Replacing residues one step at a time in a three-helix minibinder against a nickel uptake protein region

The target was the nickel uptake substrate-specific transmembrane region from Planctomycetota, possibly just one domain of it, and the binder was a minibinder of 64 residues. Every structure and every binding outcome here came from a prediction model; nothing was measured.

Target sequence: MIHTQRRCYSSMLLLPLMLMAFGCSEEGPKLGTVSGTVTLDGEPLPNAQLMFTPRGEGRPSTASTDENGMYKLAYTAGKKGALTGSHRVSITTAVDQYSDEATGKRVEAVEEKLPAKYHQKSELTAEIQEGSNTIDFSLESQ
Starting binder sequence: DDFYDDFYDFFRQFAEEEDEEEAERAFMRYMLREMLEAEDGDDDEDRRFFRNNYNFFRRWLRAR

Co-folded model of the target and the binder:
Amino acid sequence: MIHTQRRCYSSMLLLPLMLMAFGCSEEGPKLGTVSGTVTLDGEPLPNAQLMFTPRGEGRPSTASTDENGMYKLAYTAGKKGALTGSHRVSITTAVDQYSDEATGKRVEAVEEKLPAKYHQKSELTAEIQEGSNTIDFSLESQ
Amino acid sequence: DDFYDDFYDFFRQFAEEEDEEEAERAFMRYMLREMLEAEDGDDDEDRRFFRNNYNFFRRWLRAR
Repeated sequence: MIHTQRRCYSSMLLLPLMLMAFGCSEEGPKLGTVSGTVTLDGEPLPNAQLMFTPRGEGRPSTASTDENGMYKLAYTAGKKGALTGSHRVSITTAVDQYSDEATGKRVEAVEEKLPAKYHQKSELTAEIQEGSNTIDFSLESQ
Repeated sequence: DDFYDDFYDFFRQFAEEEDEEEAERAFMRYMLREMLEAEDGDDDEDRRFFRNNYNFFRRWLRAR
């Protein structure tokens, strides 16, 4: 966009602009908010990590579940939700070993609790629409 | 194979080099810049967001 931002922005095209303000909103990606719960064998699954990856082009959204098994997707550090459209979903509980900078101690890895069909070989999908999306996952350990 | 599936296509941009250390640094720089540019300012949310994305990236990188 040119820094002469006022001239280019609207003066010539406002008349066909019956939806131009809405058209300008297309400068950012269209996102839907996403929240829900994850259970394993009927029990809330805390500290699970989710990744929603659009089937087409685009950036994934991620989340982790809280102590009640609830999650809210984040698209970027400053934007919540996920791109609209079809997504593949990966859910894992594994966390690699790391060193805690605050204590200097090694934090042990957390073992994966979920079958491969929910992460490495995920069969999970989701359809995201504009607006609010509530998507729950009822997983089984076997 | 599953590791080159479109599922992780976004991560591929950070690992154009075969060197895992350089790939991790590229990913970390990207995520840190994004968190610094965010206007929310919630440090706990930012750390969780970073950890979630980094965990998925490292697992993908090691499995490719």

The site combined strands, including Q49 to M51, T62 to S64 and R88 to S90, with loops around R59, P60, A74 to K80 and D96. It offered greasy surface at M51 and A77, and charge at R59, K80, R88 and D96. In the starting model, the binder's first helix laid aromatic rings near M51, R59 and P60. Its second helix set E34 against the target's R59, and its third carried E45 opposite K80, F49 on the A74 to A77 loop, F56 on Q49 to M51, and R62 opposite D96. Each step was compared with the running best, and whether any of these designs really binds is unknown.

The first step was D1Q. Computed against the starting design, it was positive for predicted binding, and it was carried forward. D1, in the loop before helix 1, had made no steady contact; Q1 formed a hydrogen bond from its backbone to the target's R88. Nearby, D2 picked up Q120 and F3 picked up M51, while Y30 lost its hydrogen bond to the target's R59. The glutamine side chain itself made none of these contacts, so they don't fully explain the gain. Shedding one of several crowded negative charges may have helped.

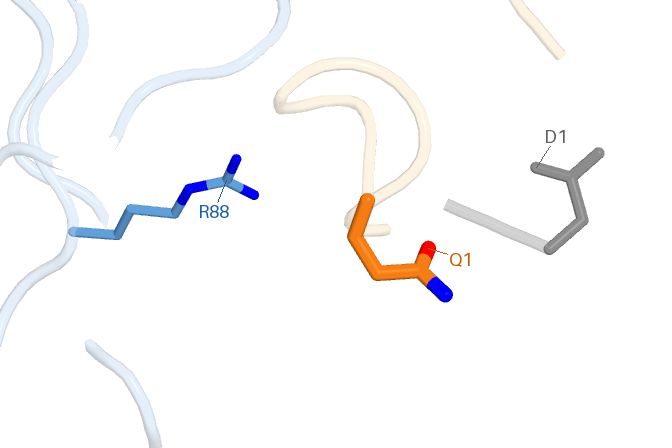
Close-up of D1Q, with the old side chain in gray, the new one in orange and the target's R88 in blue. Dashes in these pictures mark polar contacts in a single prediction; the text goes by what most predictions agree on, which may be fewer bonds.

Next came E45V, R47K and N52E, all in helix 3. With these replacements, the predicted affinity of the binder for the target fell, and the running best stayed. E45 had formed a salt bridge with K80, and V45 made no steady contact. K47 lost a glancing touch on A102. E52, by contrast, gained hydrogen bonds to T62, S64 and the backbone of A63 and S64. Those gains did not rescue the design; losing the charge pair at 45 may have cost more, though the three were not separated.

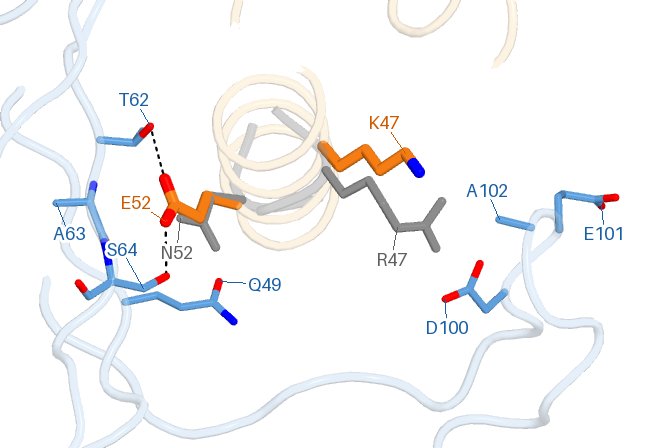
Close-up of N52E and R47K, with target residues Q49, T62, A63, S64, D100, E101 and A102.

The following step combined F10S, E45Y and R58I. The predicted binding verdict: much worsened, so none was kept. In helix 1, F10 had packed on the target's R59 and P60, and S10 held only P60. In helix 3, Y45 gave up the salt bridge with K80 but packed on A74, A77 and K80 and hydrogen-bonded to the backbone of T76 and K79. I58 lost R58's salt bridge with D96. Two lost charge pairs and a lost ring are plausible causes, in unknown shares.

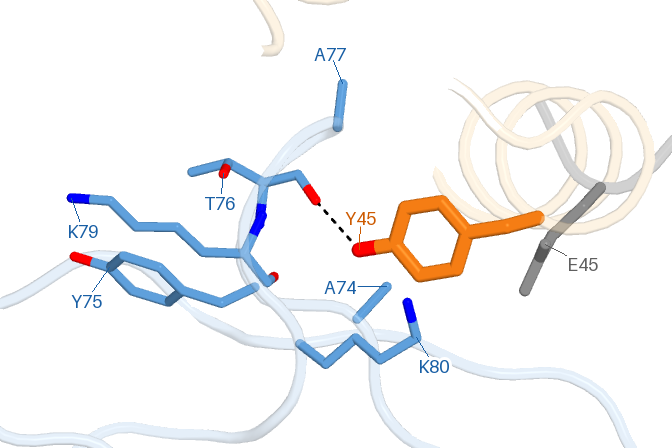
Close-up of E45Y, with target residues A74, Y75, T76, A77, K79 and K80.

Then F10Y, Q13E and F56A were computed together against the running best; strongly negative for predicted binding, and set aside. Y10 kept the packing on R59 and P60 and added a hydrogen bond to R59. Position 13, also in helix 1, touched nothing steadily before or after. In helix 3, F56 had covered Q49, L50, M51 and T92, whereas A56 reached only M51. The likeliest reason is that lost bulk at 56, although the step did not isolate it.

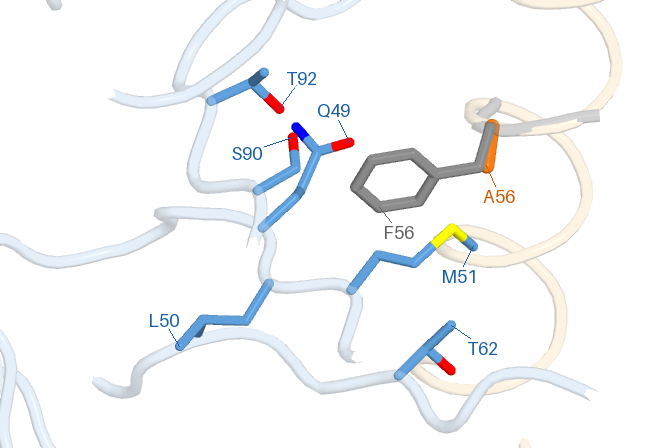
Close-up of F56A, with target residues Q49, L50, M51, T62, S90 and T92.

D46L was a single replacement near the start of helix 3. With it, the predicted affinity stayed about where it was, and the running best was left unchanged. D46 had no steady contact, while L46 packed on A77. Elsewhere, F7 gained a backbone hydrogen bond to T53 and Y30 regained the target's R59, but Q1 lost R88 and D2 lost Q120. The gains and losses may simply have cancelled.

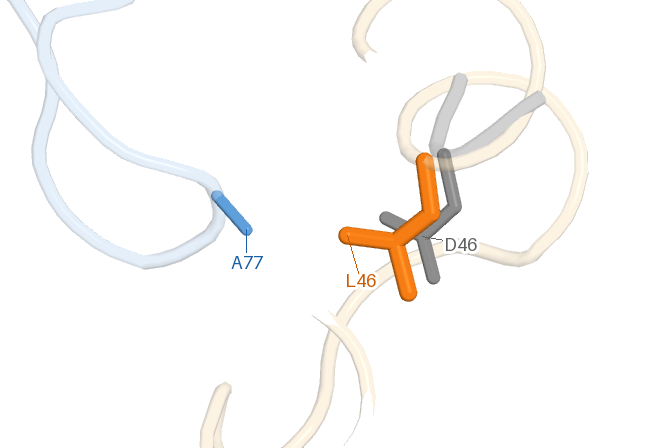
Close-up of D46L, with the target's A77.

The next step was F10L, R47Q and R62W. Predicted binding verdict: much worsened, and the replacements were dropped. The model did not settle on a trustworthy arrangement, so there were no new contacts to read. What had been there before was F10 on R59 and P60, R47 brushing A102, and R62, near the end of helix 3, in a salt bridge with D96. Tryptophan cannot supply that positive charge, which may be part of the loss, but the cause remains open.

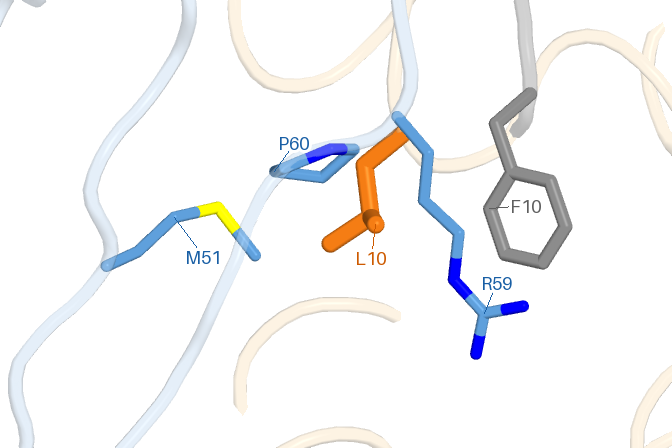
Close-up of F10L, with the variant laid onto the earlier design's pose beside target residues M51, R59 and P60.

D2S, F7L and F10Y followed, all at the binder's front end. Computed against the running best, the trio was positive for predicted binding and became the new running best. S2 gave up D2's contacts with Q120 and its salt bridge with K121, leaving only light touches. In helix 1, F7 had no steady contact, but L7 packed on M51, T53 and P60. Y10 kept the ring on R59 and P60, and Y30 regained its hydrogen bond to R59. Leucine's new greasy contacts may have contributed, though credit cannot be divided.

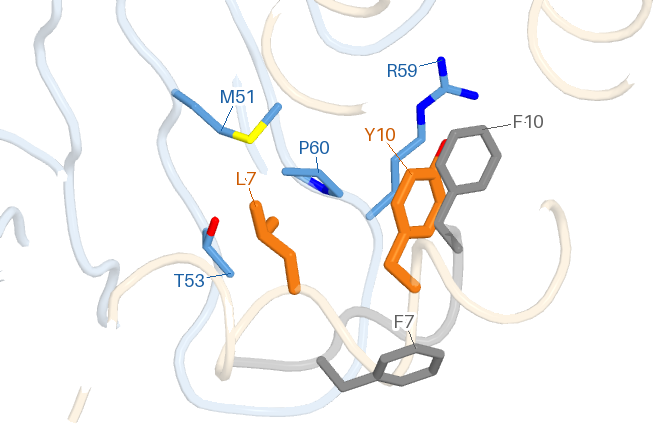
Close-up of F10Y and F7L, with target residues M51, T53, R59 and P60.

With D6P, a single replacement in helix 1, the predicted affinity for the target fell, and D6 was retained. D6 had made a salt bridge with R88; P6 only grazed T53, P54 and R88. Q1 lost its backbone bond to R88 too, and F3 came off M51 and T53, although N53 gained packing on T62. Proline has no charge to offer R88, which probably explains part of the drop.

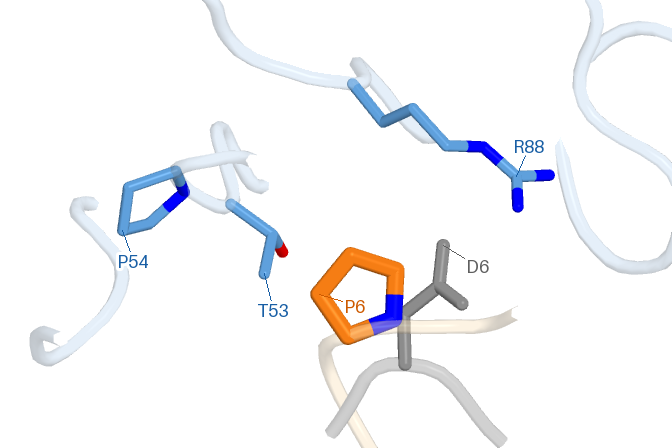
Close-up of D6P, with target residues T53, P54 and R88.

Then came Q1M, F3Y and Y30D. The predicted binding verdict was much worsened, and the running best stood. M1 kept the backbone bond to R88. Y3 kept its backbone pairing with Q120 and gained hydrogen bonds to T53 and the backbone of M51, but no longer packed on M51 or Q120. In helix 2, D30 lost Y30's hydrogen bond to the target's R59. Aspartate is shorter and has no ring, which may have mattered, but the contacts don't settle which replacement did the damage.

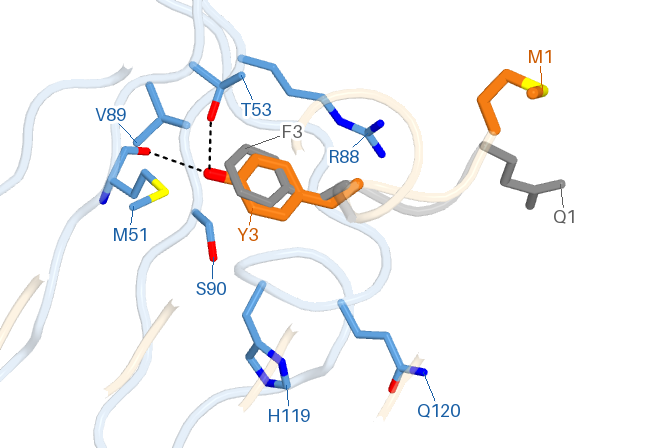
Close-up of F3Y and Q1M, with target residues M51, T53, R88, V89, S90, H119 and Q120.

F11Y, again in helix 1, was computed alone against the running best; strongly negative for predicted binding, and not kept. F11 had only brushed M51, and the variant gave no dependable pose. The change adds one polar hydroxyl to the ring. That may be poorly tolerated where F11 sits, but the known contacts do not account for so large a drop.

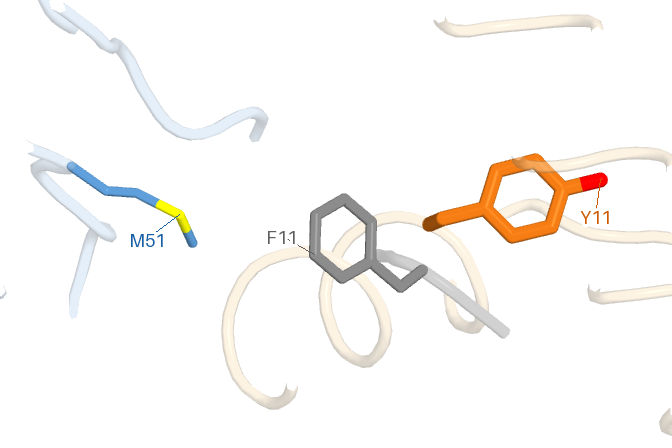
Close-up of F11Y, with the target's M51.

The next step took Q1L, L7Y and A38R together. With them, the predicted affinity fell sharply, and all three were discarded. L1 lost the backbone bond to R88. Y7 held T53 but let go of M51 and P60. R38, in the loop between helices 2 and 3, kept A77 and added G78 and a hydrogen bond to A77's backbone. F3 also came off M51, T53 and V89. Tyrosine's greater size may have suited position 7 less well than leucine, but the loss is shared.

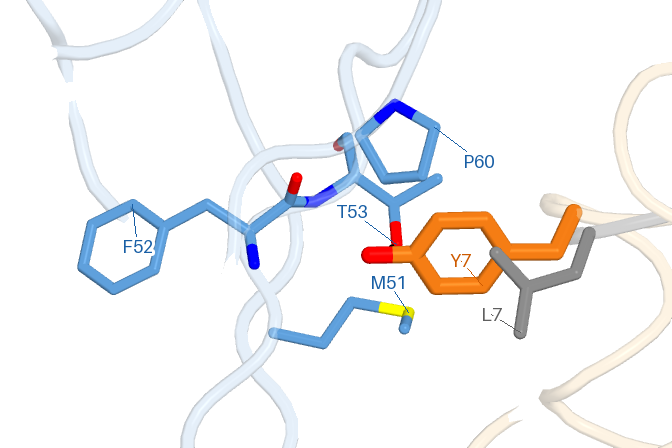
Close-up of L7Y, with target residues M51, F52, T53 and P60.

F3E, E34S and R48L were next. Predicted binding verdict: much worsened, with no change to the running best. F3 had packed across M51, T53, R88, V89, S90 and Q120, while E3 merely skimmed R88, K121 and S122. S34, in helix 2, lost the salt bridge with the target's R59 and the hydrogen bond to A77's backbone. L48 lost a slight touch on S64. A charged side chain is a poor substitute for a greasy ring, and serine cannot replace glutamate's charge, so both 3 and 34 are suspects.

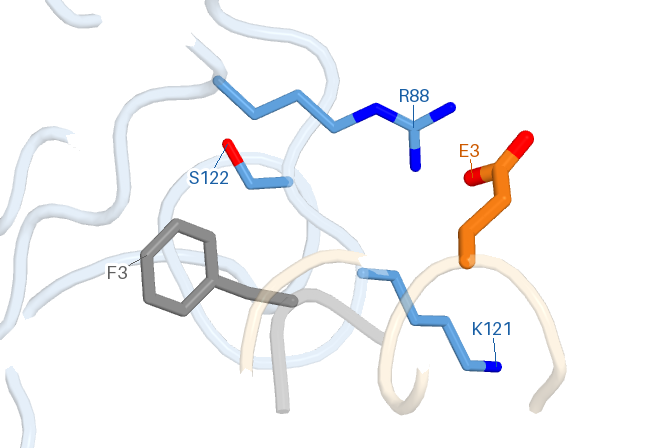
Close-up of F3E, with the old binder laid onto the new pose beside target residues R88, K121 and S122.

Q1I, S2A and R58V were then computed against the running best; strongly negative for predicted binding, and left out. I1 lost the backbone bond to R88, and A2 made no steady contact. V58, in helix 3, lost R58's salt bridge with D96. F3, though unchanged, lost packing on T53 and V89 and its backbone pairing with Q120. Removing a positive charge facing D96 is a reasonable partial explanation.

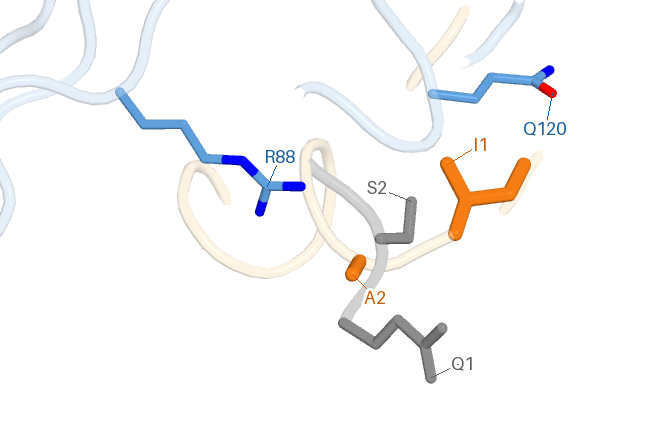
Close-up of Q1I and S2A, with the old binder laid onto the new pose beside target residues R88 and Q120.

With F3G, Y4V and F49M, the predicted affinity again fell sharply, and the running best held. G3 made no steady contact, and V4 only grazed Q120, where Y4 had packed. M49 kept all of F49's packing on A74, T76 and A77. D6 lost its salt bridge with R88, and L7 moved from M51 to R88. Glycine has no side chain to cover the surface, so position 3 looks a likelier culprit than 49, without proof.

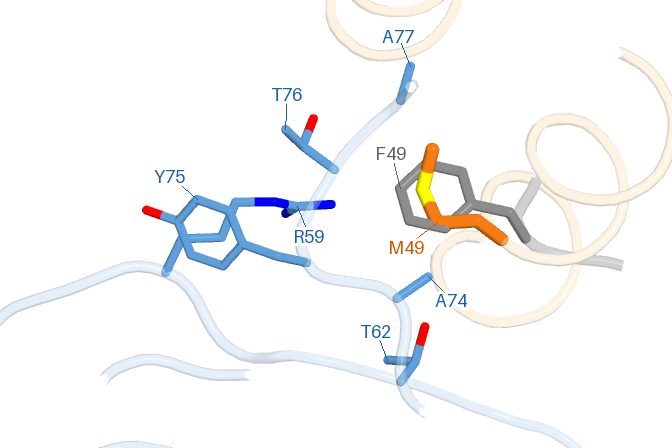
Close-up of F49M, with target residues R59, T62, A74, Y75, T76 and A77.

The next step was Y8R, E45D and R48E. Predicted binding verdict: improved, and all three were carried forward. Position 8, in helix 1, had no steady contact before or after. D45 kept the salt bridge with K80, and E48 still only touched S64 lightly. Elsewhere, F3 shifted off M51, T53 and R88 and onto H119, D6 gained T53, and Y10 gained M51. Keeping a negative charge at 45 fits the result, but the contacts do not say which replacement helped.

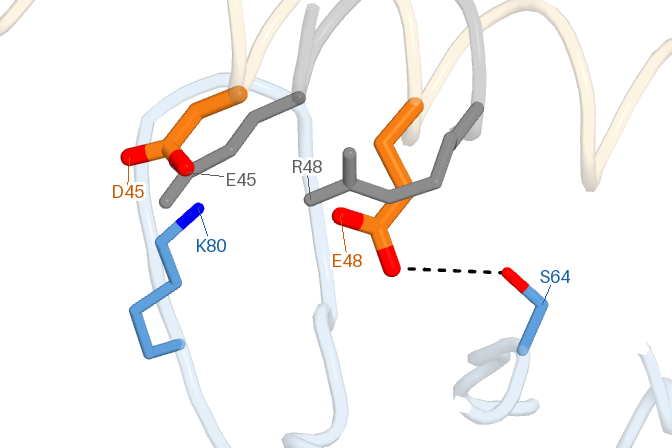
Close-up of E45D and R48E, with target residues S64 and K80.

A38W, E48T and R62N were computed together against that new running best; strongly negative for predicted binding, and rejected. No reliable pose emerged. Beforehand, A38 had packed on A77, E48 had brushed S64, and R62 had held its salt bridge with D96. Asparagine carries no charge and tryptophan is far bulkier than alanine; either could have hurt.

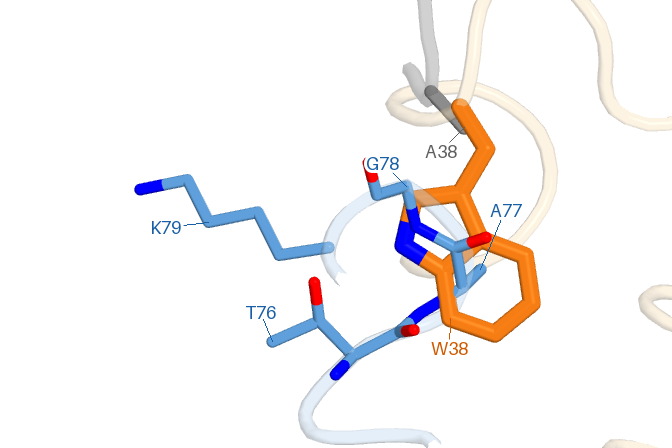
Close-up of A38W, with the variant laid onto the earlier design's pose beside target residues T76, A77, G78 and K79.

Then Y30Q, F49T and the binder's own R59I were tried. With them, the predicted affinity fell sharply, and none was adopted. Q30 lost the hydrogen bond to the target's R59. T49 held A74 but not T76 or A77. I59 only grazed A94, where the binder's R59 had packed on T92. D46 did gain a hydrogen bond to G78's backbone. Threonine is small and has no ring, so lost coverage at 49 may be one cause among several.

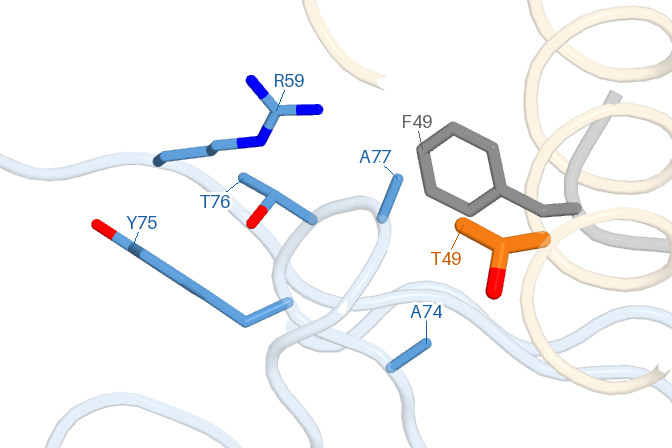
Close-up of F49T, with target residues R59, A74, Y75, T76 and A77.

That left the design carrying D1Q, D2S, F7L, Y8R, F10Y, E45D and R48E as the overall best, with predicted binding far better than the start's and a confidently modelled interface.

Final binder sequence: QSFYDDLRDYFRQFAEEEDEEEAERAFMRYMLREMLEAEDGDDDDDREFFRNNYNFFRRWLRAR

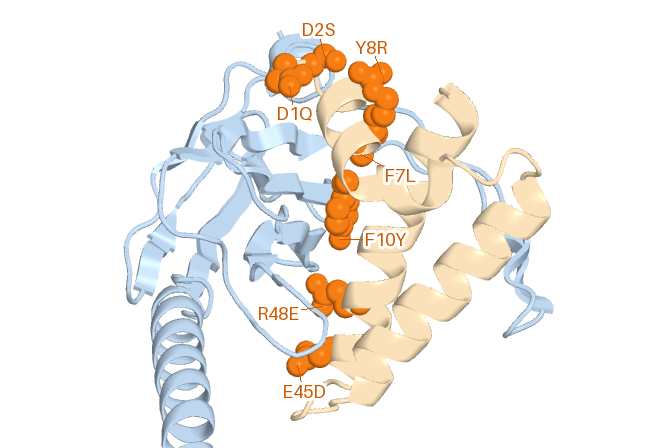
The whole final complex, with the target in pale blue, the binder in pale orange and the side chains that differ from the start as orange spheres.

So what does this target want from a binder? The predictions favor greasy and aromatic cover along the strands: phenylalanine at 3 and 56, leucine at 7, and an aromatic ring at 10, where tyrosine was carried forward. Phenylalanine at 49 covers the A74 to A77 loop. Methionine kept those contacts, but only in a failing combination. F11 should stay, on the clear evidence of a single replacement.

They also favor matched charges: D6 toward R88, E34 toward the target's R59, an acid at 45 toward K80, and R58 or R62 toward D96. Of these, only D6 was tested alone. Y30's hydrogen bond to the target's R59 looks worth keeping, as does the small A38 beside A77, though both were changed only in company.

What to avoid, on this evidence, is proline at 6, a polar or missing side chain at 3, and uncharged replacements at 45, 58 or 62. New contacts alone are no guarantee: several losing variants gained hydrogen bonds, and D46L gained packing for no predicted benefit.